Designing a minibinder against a Kineosporia antibiotic biosynthesis monooxygenase

Target sequence: MLIQQVQVAITPGQQTRFETALLEVRRLAFQAPGFRRFDVAQGADQPTQYQIQVFWETAEELGDYVTSDAFEQTWAPVHPFLTRPLLINVFLERPSLDFQGPGVLPDVVGY

Starting binder: RRYIIVFNPSVDPDDPDEEEIERVERLARDLSDLIRRKGLPHYEIRLRVPRTARPNLNLRVAYRILLRMYRRLAR

Computed backbone of the complex, before any changes:
């Protein structure tokens, strides 16, 4: 499984508008083949910065998505809020290092 | 540019497959050239191949993604 990490920096004061646009991004991503998960985090001390992680089953499905009309059309309304280009990194999920216990967190993770 | 897509596939620093590295690097350049030819100013492709103690599984996955993007945009 692959992780598409999207790093976002927005103009201060645009958080609500950005987050509203992001709901549509999530809705259309959910419809794409191979979509598994969509996680959003906001910077704890940097409220204009977000990290979005989108999980894909296969390399080909991620490649299809980032070159799709759906990707371009849904992210286009976000661009007026941005202070820099979207930075997209790709990672492999490491299932052997993940913990998937029912409600149990690893001892070294604070939350 | 609106999207910067960064690929960091790792290779085994003790036994790097230089032919596979060159093949992935060439594909990333070919994809970048295709993006320019198609007039798609929204995309920038960046490839780095870090030398780590990991097998070439990430390099193969990066190749698959880059190839799929190339094939879709080449149509």
């Amino acid at each position: 499984m692959l992780i598409q990490q999207v790093q976002v920096a927005i103009t201060p004061g645009q958080q609500t508008r950005f987050e509203t646009a992001l709901l549509e991004v999530r809705r259309l991503a959910f419809q794409a083949p191979g979509f598994r998960r969509f996680d959003v985090a906001q910077g704890a001390d940097q409220p204009t910065q977000y990290q979005i992680q989108v999980f894909w089953e296969t390399a080909e499905e991620l490649g299809d998505y980032v070159t799709s009309d759906a990707f371009e059309q849904t992210w286009a309304p976000v661009h007026p809020f941005l202070t820099r280009p979207l930075l997209i990194n790709v990672f492999l999920e490491r299932p052997s290092l993940d913990f998937q216990g029912p409600g149990v967190l690893p001892d070294v993770v604070g939350y | 540019r609106r999207y910067i897509i960064v690929f960091n596939p790792s290779v085994d620093p003790d036994d790097p497959d230089e032919e596979e590295i060159e093949r992935v690097e060439r594909l990333a350049r070919d994809l970048s050239d295709l993006i320019r030819r198609k007039g798609l100013p929204h995309y920038e492709i960046r490839l780095r191949v870090p030398r780590t103690a990991r097998p070439n599984l990430n390099l193969r996955v990066a190749y698959r993604i880059l190839l799929r993007m190339y094939r879709r945009l080449a149509r």

All structures were modelled, and every statement about binding rests on a computed assessment of the interface rather than a measurement.

1. The first trial made the swaps V6T and Y43D, and predicted affinity fell sharply. Position 6, in the binder's first strand, kept its backbone hydrogen bond to target Ile88. Tyr43, in the second strand, had hydrogen-bonded to the backbone of target Val66, whereas the much shorter aspartate found no lasting partner. Binder His42 picked up that bond and Pro41 met target Glu72, which suggests a local shift. The starting design remained the running best.

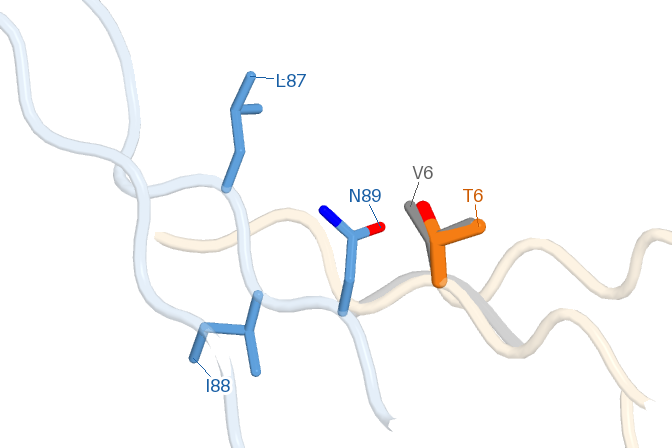
V6T beside target Leu87, Ile88 and Asn89, with the old side chain gray, the new one orange and the target's residues blue. These views use one predicted model apiece and draw its polar contacts as dashes; the description keeps to bonds found in a majority of the models.

2. R2Q with R72F underperformed in silico. Gln2, near the binder's amino terminus, behaved like the arginine, resting against target His79 and pairing with the backbone of Leu86. In the binder's second helix, Phe72 touched target Thr67 but could reproduce neither the arginine's hydrogen bond to it nor its salt bridge with target Asp64. Losing those polar interactions was a plausible cost, though both swaps also removed positive charge.

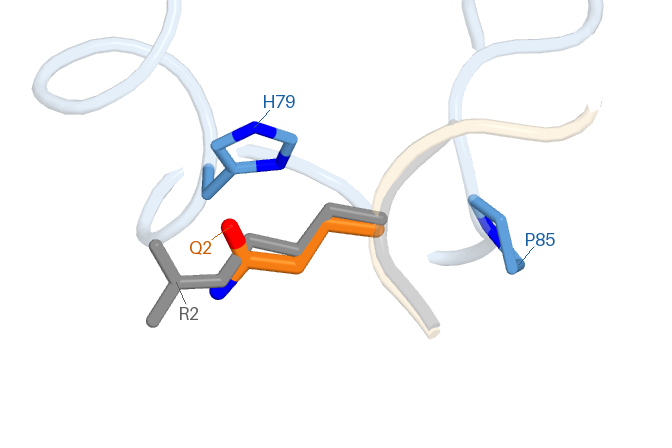
R2Q near target His79 and Pro85.

3. I4V and V61D together left predicted affinity essentially unchanged. In the first strand, Val4 preserved the backbone bonds to target Leu86 and Ile88 and the contact with Leu87, but no longer reached Pro85. In the second helix, Asp61 stayed against target Leu2 and let go of Leu92. These peripheral hydrophobic contacts seemed dispensable, and the starting design was retained.

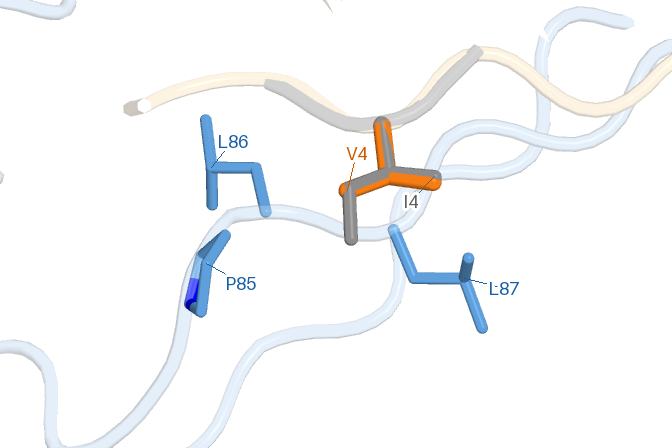
I4V alongside target Pro85, Leu86 and Leu87.

4. Combining Y3E with F7Y was predicted to impair binding severely. The variant could not be placed on the target reliably. Binder Tyr3 had nestled among target Phe71, Trp75, His79, Leu86 and Ile88, hydrogen-bonding to His79, while Phe7 had lain against Val90. A charged glutamate would be a poor substitute for a ring in that largely aromatic and aliphatic pocket, although the added hydroxyl at position 7 may also have mattered.

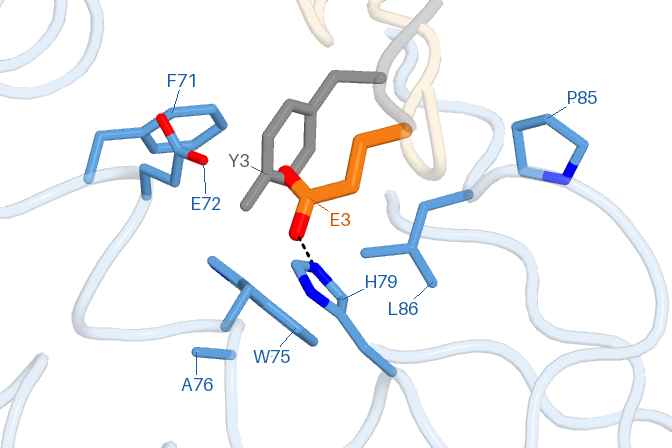
Y3E with target Phe71, Glu72, Trp75, His79 and Leu86 among the surrounding residues.

5. The pair I5K and R68E was computed to be strongly unfavorable. No dependable binding mode emerged, so only the old contacts offered clues. Binder Ile5 had rested on target Ile88, and Arg68 had lain along target Glu60, Gly63 and Asp64, forming a salt bridge with the last. One swap put a charge on a hydrophobic contact and the other faced acid with acid. Either could have been enough.

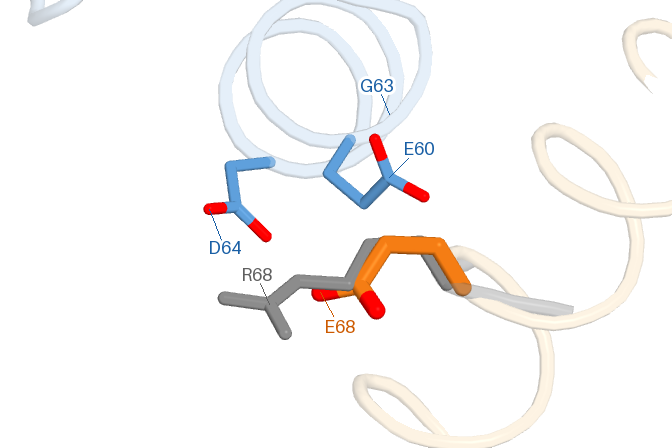
R68E near target Glu60, Gly63 and Asp64, with the variant laid onto the earlier design's pose.

6. Predicted affinity dropped steeply with V6L and I65E. Again the model settled on no clear arrangement. Binder Val6 had bonded to target Ile88 through its backbone, and leucine favors strands less than valine does. Ile65, in the second helix, had covered target Ala59, where a glutamate would probably be partly buried and close to the target's own Glu60.

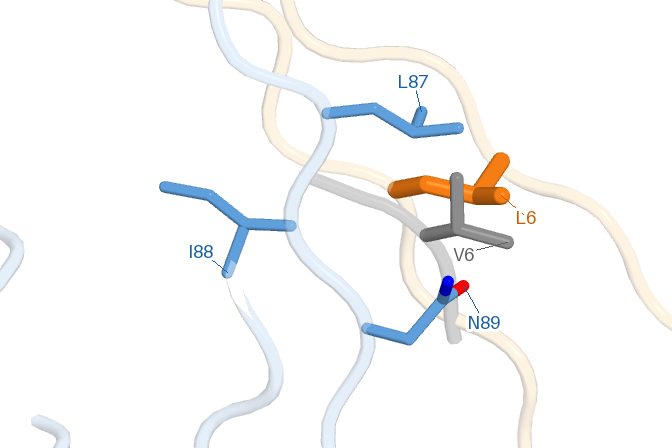
V6L next to target Leu87, Ile88 and Asn89.

7. I65V paired with M69L was predicted to destabilize the complex substantially. Binder Val65 still touched target Ala59. Met69 had stretched across target Gly63, Val66 and Thr67, but the branched leucine met only Thr67. Binder Arg72 also lost its salt bridge with target Asp64, and Arg64 left Ala59. Methionine's long, flexible chain may have helped seat the binder's helix against the target's.

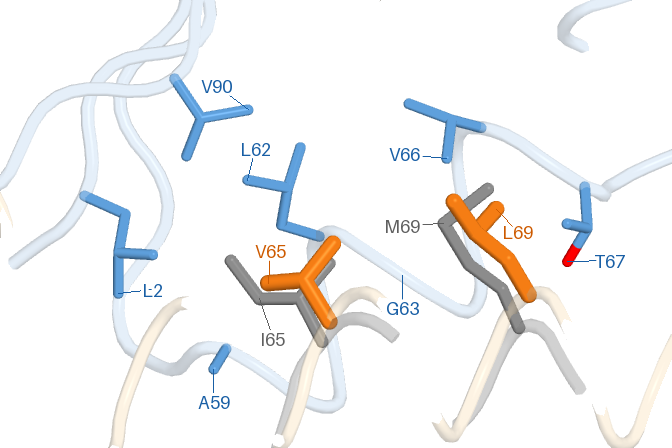
M69L and I65V facing target Ala59, Gly63, Val66, Thr67 and their neighbors.

8. A variant carrying I4F and R68L underperformed by a wide margin in silico. Its position on the target was too uncertain to read new contacts from. Binder Ile4 had sat against target Pro85 and Leu87, where a phenyl ring might crowd the paired strands. Leucine at 68 could not replace the arginine's salt bridge to target Asp64 and offered a nonpolar side chain to an acidic surface.

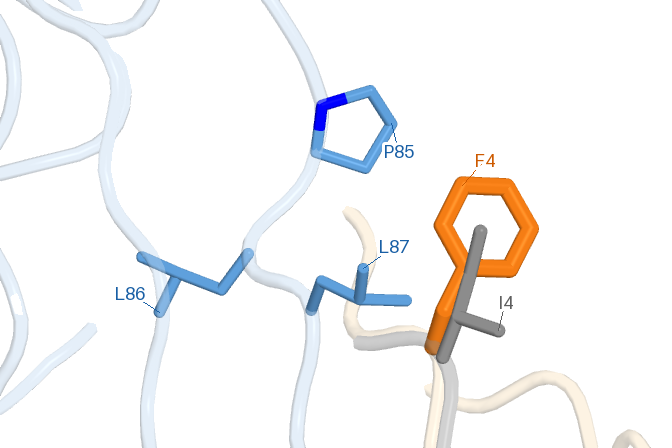
I4F by target Pro85, Leu86 and Leu87.

9. N56D together with V61A was predicted to improve binding. Asn56, in the loop before the binder's second helix, had made no persistent contact, whereas Asp56 lay against target Phe91 and formed a backbone hydrogen bond with Leu92. Val61 had pressed on target Leu2 and Leu92, and alanine only grazed these and Ala59. The smaller residue may have let the loop settle closer, but neither swap was tested alone. Both were carried forward in the new running best.

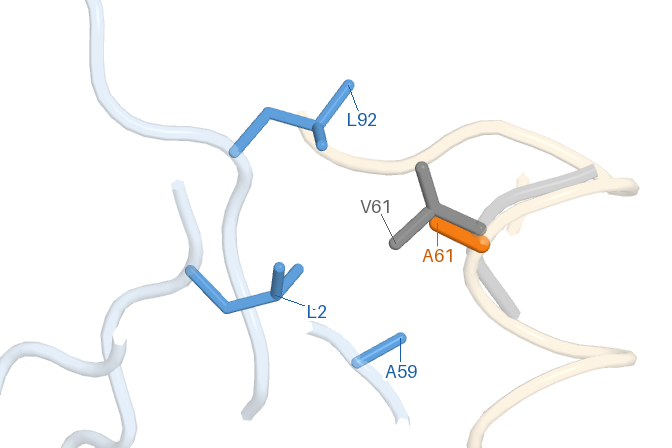
V61A near target Leu2, Ala59 and Leu92.

10. With D56Y and R64D, predicted affinity decreased greatly. Binder Tyr56 retained the aspartate's contacts with target Phe91 and Leu92. Binder Arg64 had rested on target Ala59 and Glu60 and formed a salt bridge with the latter, while its replacement merely brushed Ala59. Charge reversal beside Glu60 was the more visible liability. New hydrogen bonds from binder Tyr3 to target Glu72 and binder Pro55 to target Arg94 did not compensate, and binder His42 lost its hold on Glu72.

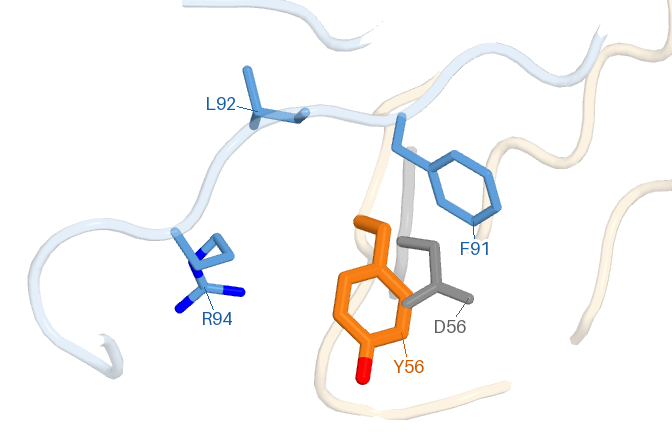
D56Y beside target Phe91, Leu92 and Arg94.

11. R1L and I65V outperformed the running best in silico. Binder Arg1 had touched target His79, and Leu1 instead met the nonpolar ring of Pro85. Val65 kept target Ala59 and gave up Leu2. Binder Tyr3 gained a hydrogen bond to target Glu72, and Val6 extended the backbone pairing to target Val90, suggesting a better-seated strand. Valine's acceptability here pointed toward M69L as the problem in trial 7, although the backgrounds differed. Both swaps joined the running best.

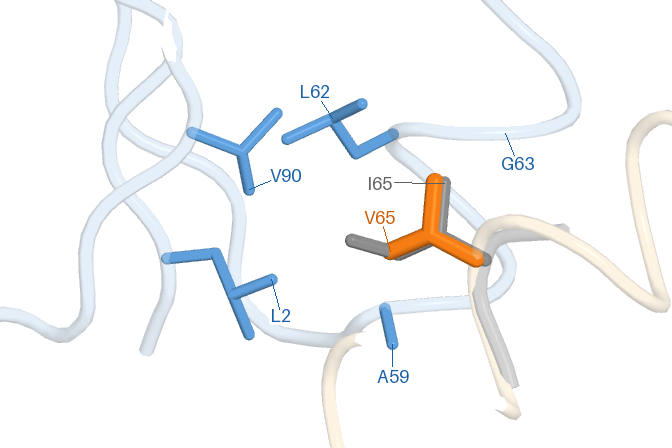
I65V among target Leu2, Ala59, Leu62, Gly63 and Val90.

12. The swaps L57A and N58H were computed to be highly unfavorable. Binder Leu57 had leaned on target Val90, but alanine only skimmed Leu92, while His58 touched Leu92 as the asparagine had. Binder Asp56 lost both its contact with target Phe91 and its backbone bond to Leu92. The leucine may have anchored this loop, and new contacts from binder Val6 to target Leu87 and Asn89 did not offset the disruption.

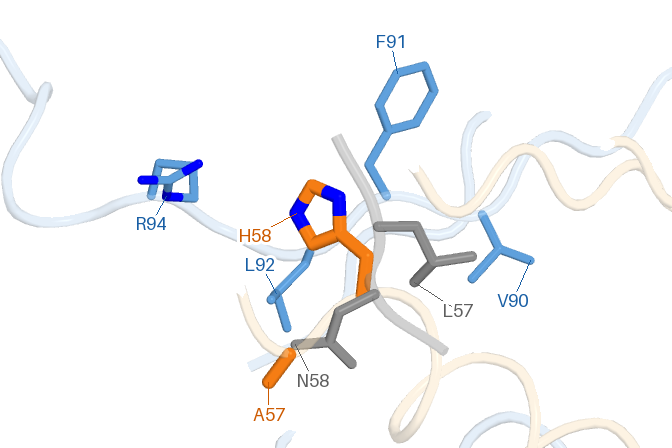
N58H and L57A along target Val90, Phe91, Leu92 and Arg94.

13. Introducing Y43H and D56E was predicted to impair binding markedly. Yet binder His43 still bonded to the backbone of target Val66, and Glu56 maintained the contacts with Phe91 and Leu92. Farther away, binder Tyr3 slipped off target Trp75, and Arg72 lost a hydrogen bond to the backbone of target Asp64. Other contacts were gained, so the interface did not readily explain so large a decline.

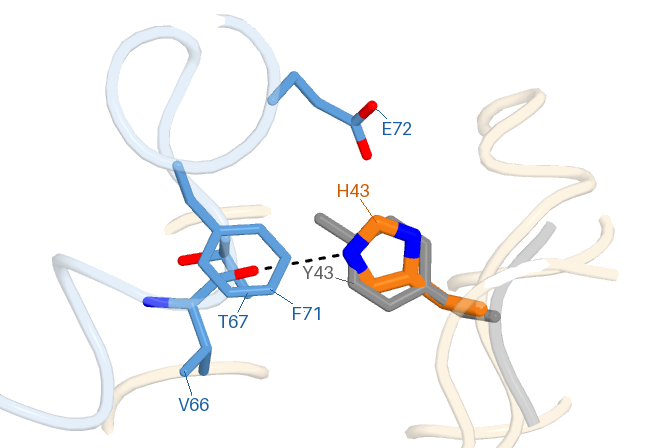
Y43H near target Val66, Thr67, Phe71 and Glu72.

14. Predicted affinity decreased with R2Q and V65A. In the running best, binder Arg2 formed a salt bridge with target Glu72, which glutamine traded for a hydrogen bond to His79. Ala65 still reached target Ala59, but neighboring binder Arg64 no longer did. Both variants containing R2Q had now fallen short, consistent with a useful positive charge there, though each carried another swap.

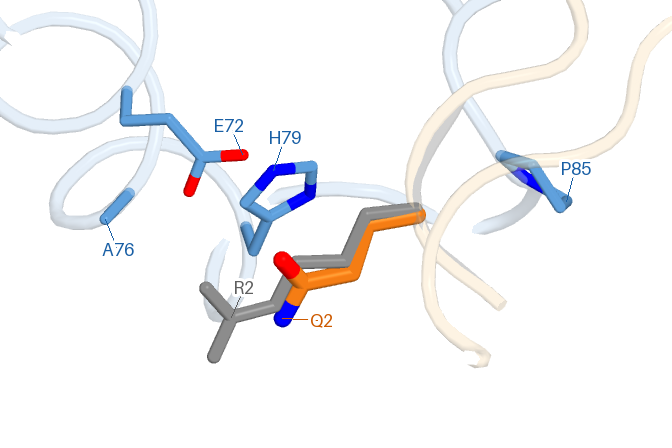
R2Q with target Glu72, Ala76, His79 and Pro85.

15. I4M combined with V65Y was predicted to destabilize the complex severely. The modelling gave no trustworthy placement for this binder. Val65 had fitted against target Ala59, and tyrosine was probably too bulky for that space between helices. Methionine also removed the strand-favoring branching of binder Ile4, which had contacted target Pro85 and Leu87.

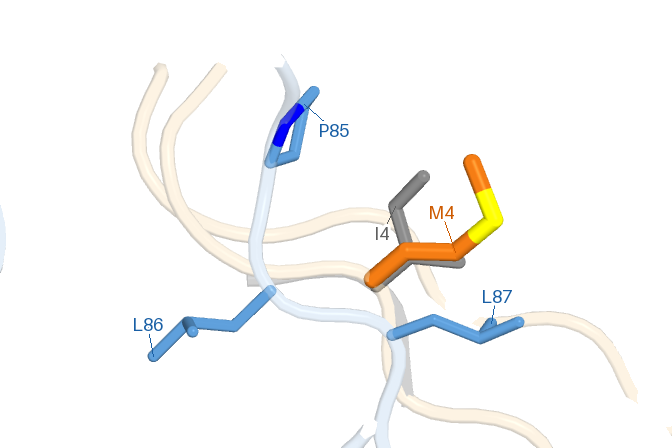
I4M adjacent to target Pro85, Leu86 and Leu87.

16. L1G and L57G underperformed heavily in silico. Binder Gly1 scarcely reached target Pro85, and Gly57 abandoned Val90, making only glancing contact with Leu92 and Arg94. Binder Asp56 came off target Phe91, and Tyr3 off Glu72. Removing both leucines probably cost hydrophobic packing while making the terminus and loop more flexible.

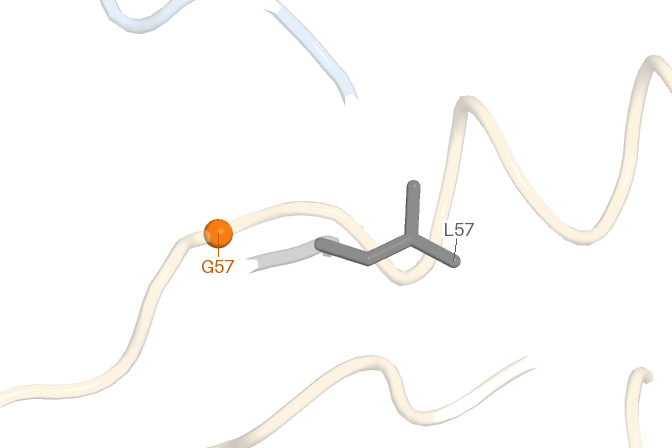
L57G with the old binder laid onto the new pose and no target residue close enough to be drawn.

The best design overall came from trial 11 and carried R1L, N56D, V61A and I65V. It outperformed the starting binder in silico, and its interface was modelled with confidence.

Final binder: LRYIIVFNPSVDPDDPDEEEIERVERLARDLSDLIRRKGLPHYEIRLRVPRTARPDLNLRAAYRVLLRMYRRLAR

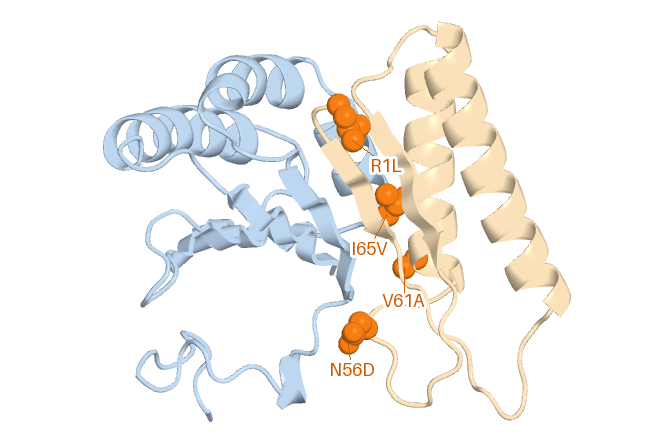
The final complex, with the target pale blue, the binder pale orange and the side chains that differ from the start as orange spheres.

Because swaps always came in pairs, the preferences at individual positions remain inferences. The predictions favored a binder strand paired through its backbone with target Leu86 to Val90. Along it, they favored tyrosine at 3 for the pocket lined by target Phe71, Trp75 and His79, branched isoleucine or valine at 4, and hydrophobic Ile5, Val6 and Phe7. Leu1 on target Pro85 and Arg2 near target Glu72 completed that end, while binder Tyr43 bonded to the backbone of target Val66.

Against the target's acidic helix, the predictions favored binder arginines at 64, 68 and 72 to meet target Glu60 and Asp64. Between them, the preferred residues were a medium-sized aliphatic one at 65, over target Ala59, and methionine at 69, across Gly63, Val66 and Thr67. Near target Val90 to Leu92, the best combination was binder Asp56, Leu57 and Asn58, with a small residue at 61.

The computed outcomes argued against replacing the helix arginines, putting charges at binder positions 3, 5 or 65, adding aromatic bulk at 4 or 65, and shortening Leu57. Even conservative swaps at 6, 43, 56 and 69 appeared only in variants predicted to bind much more weakly.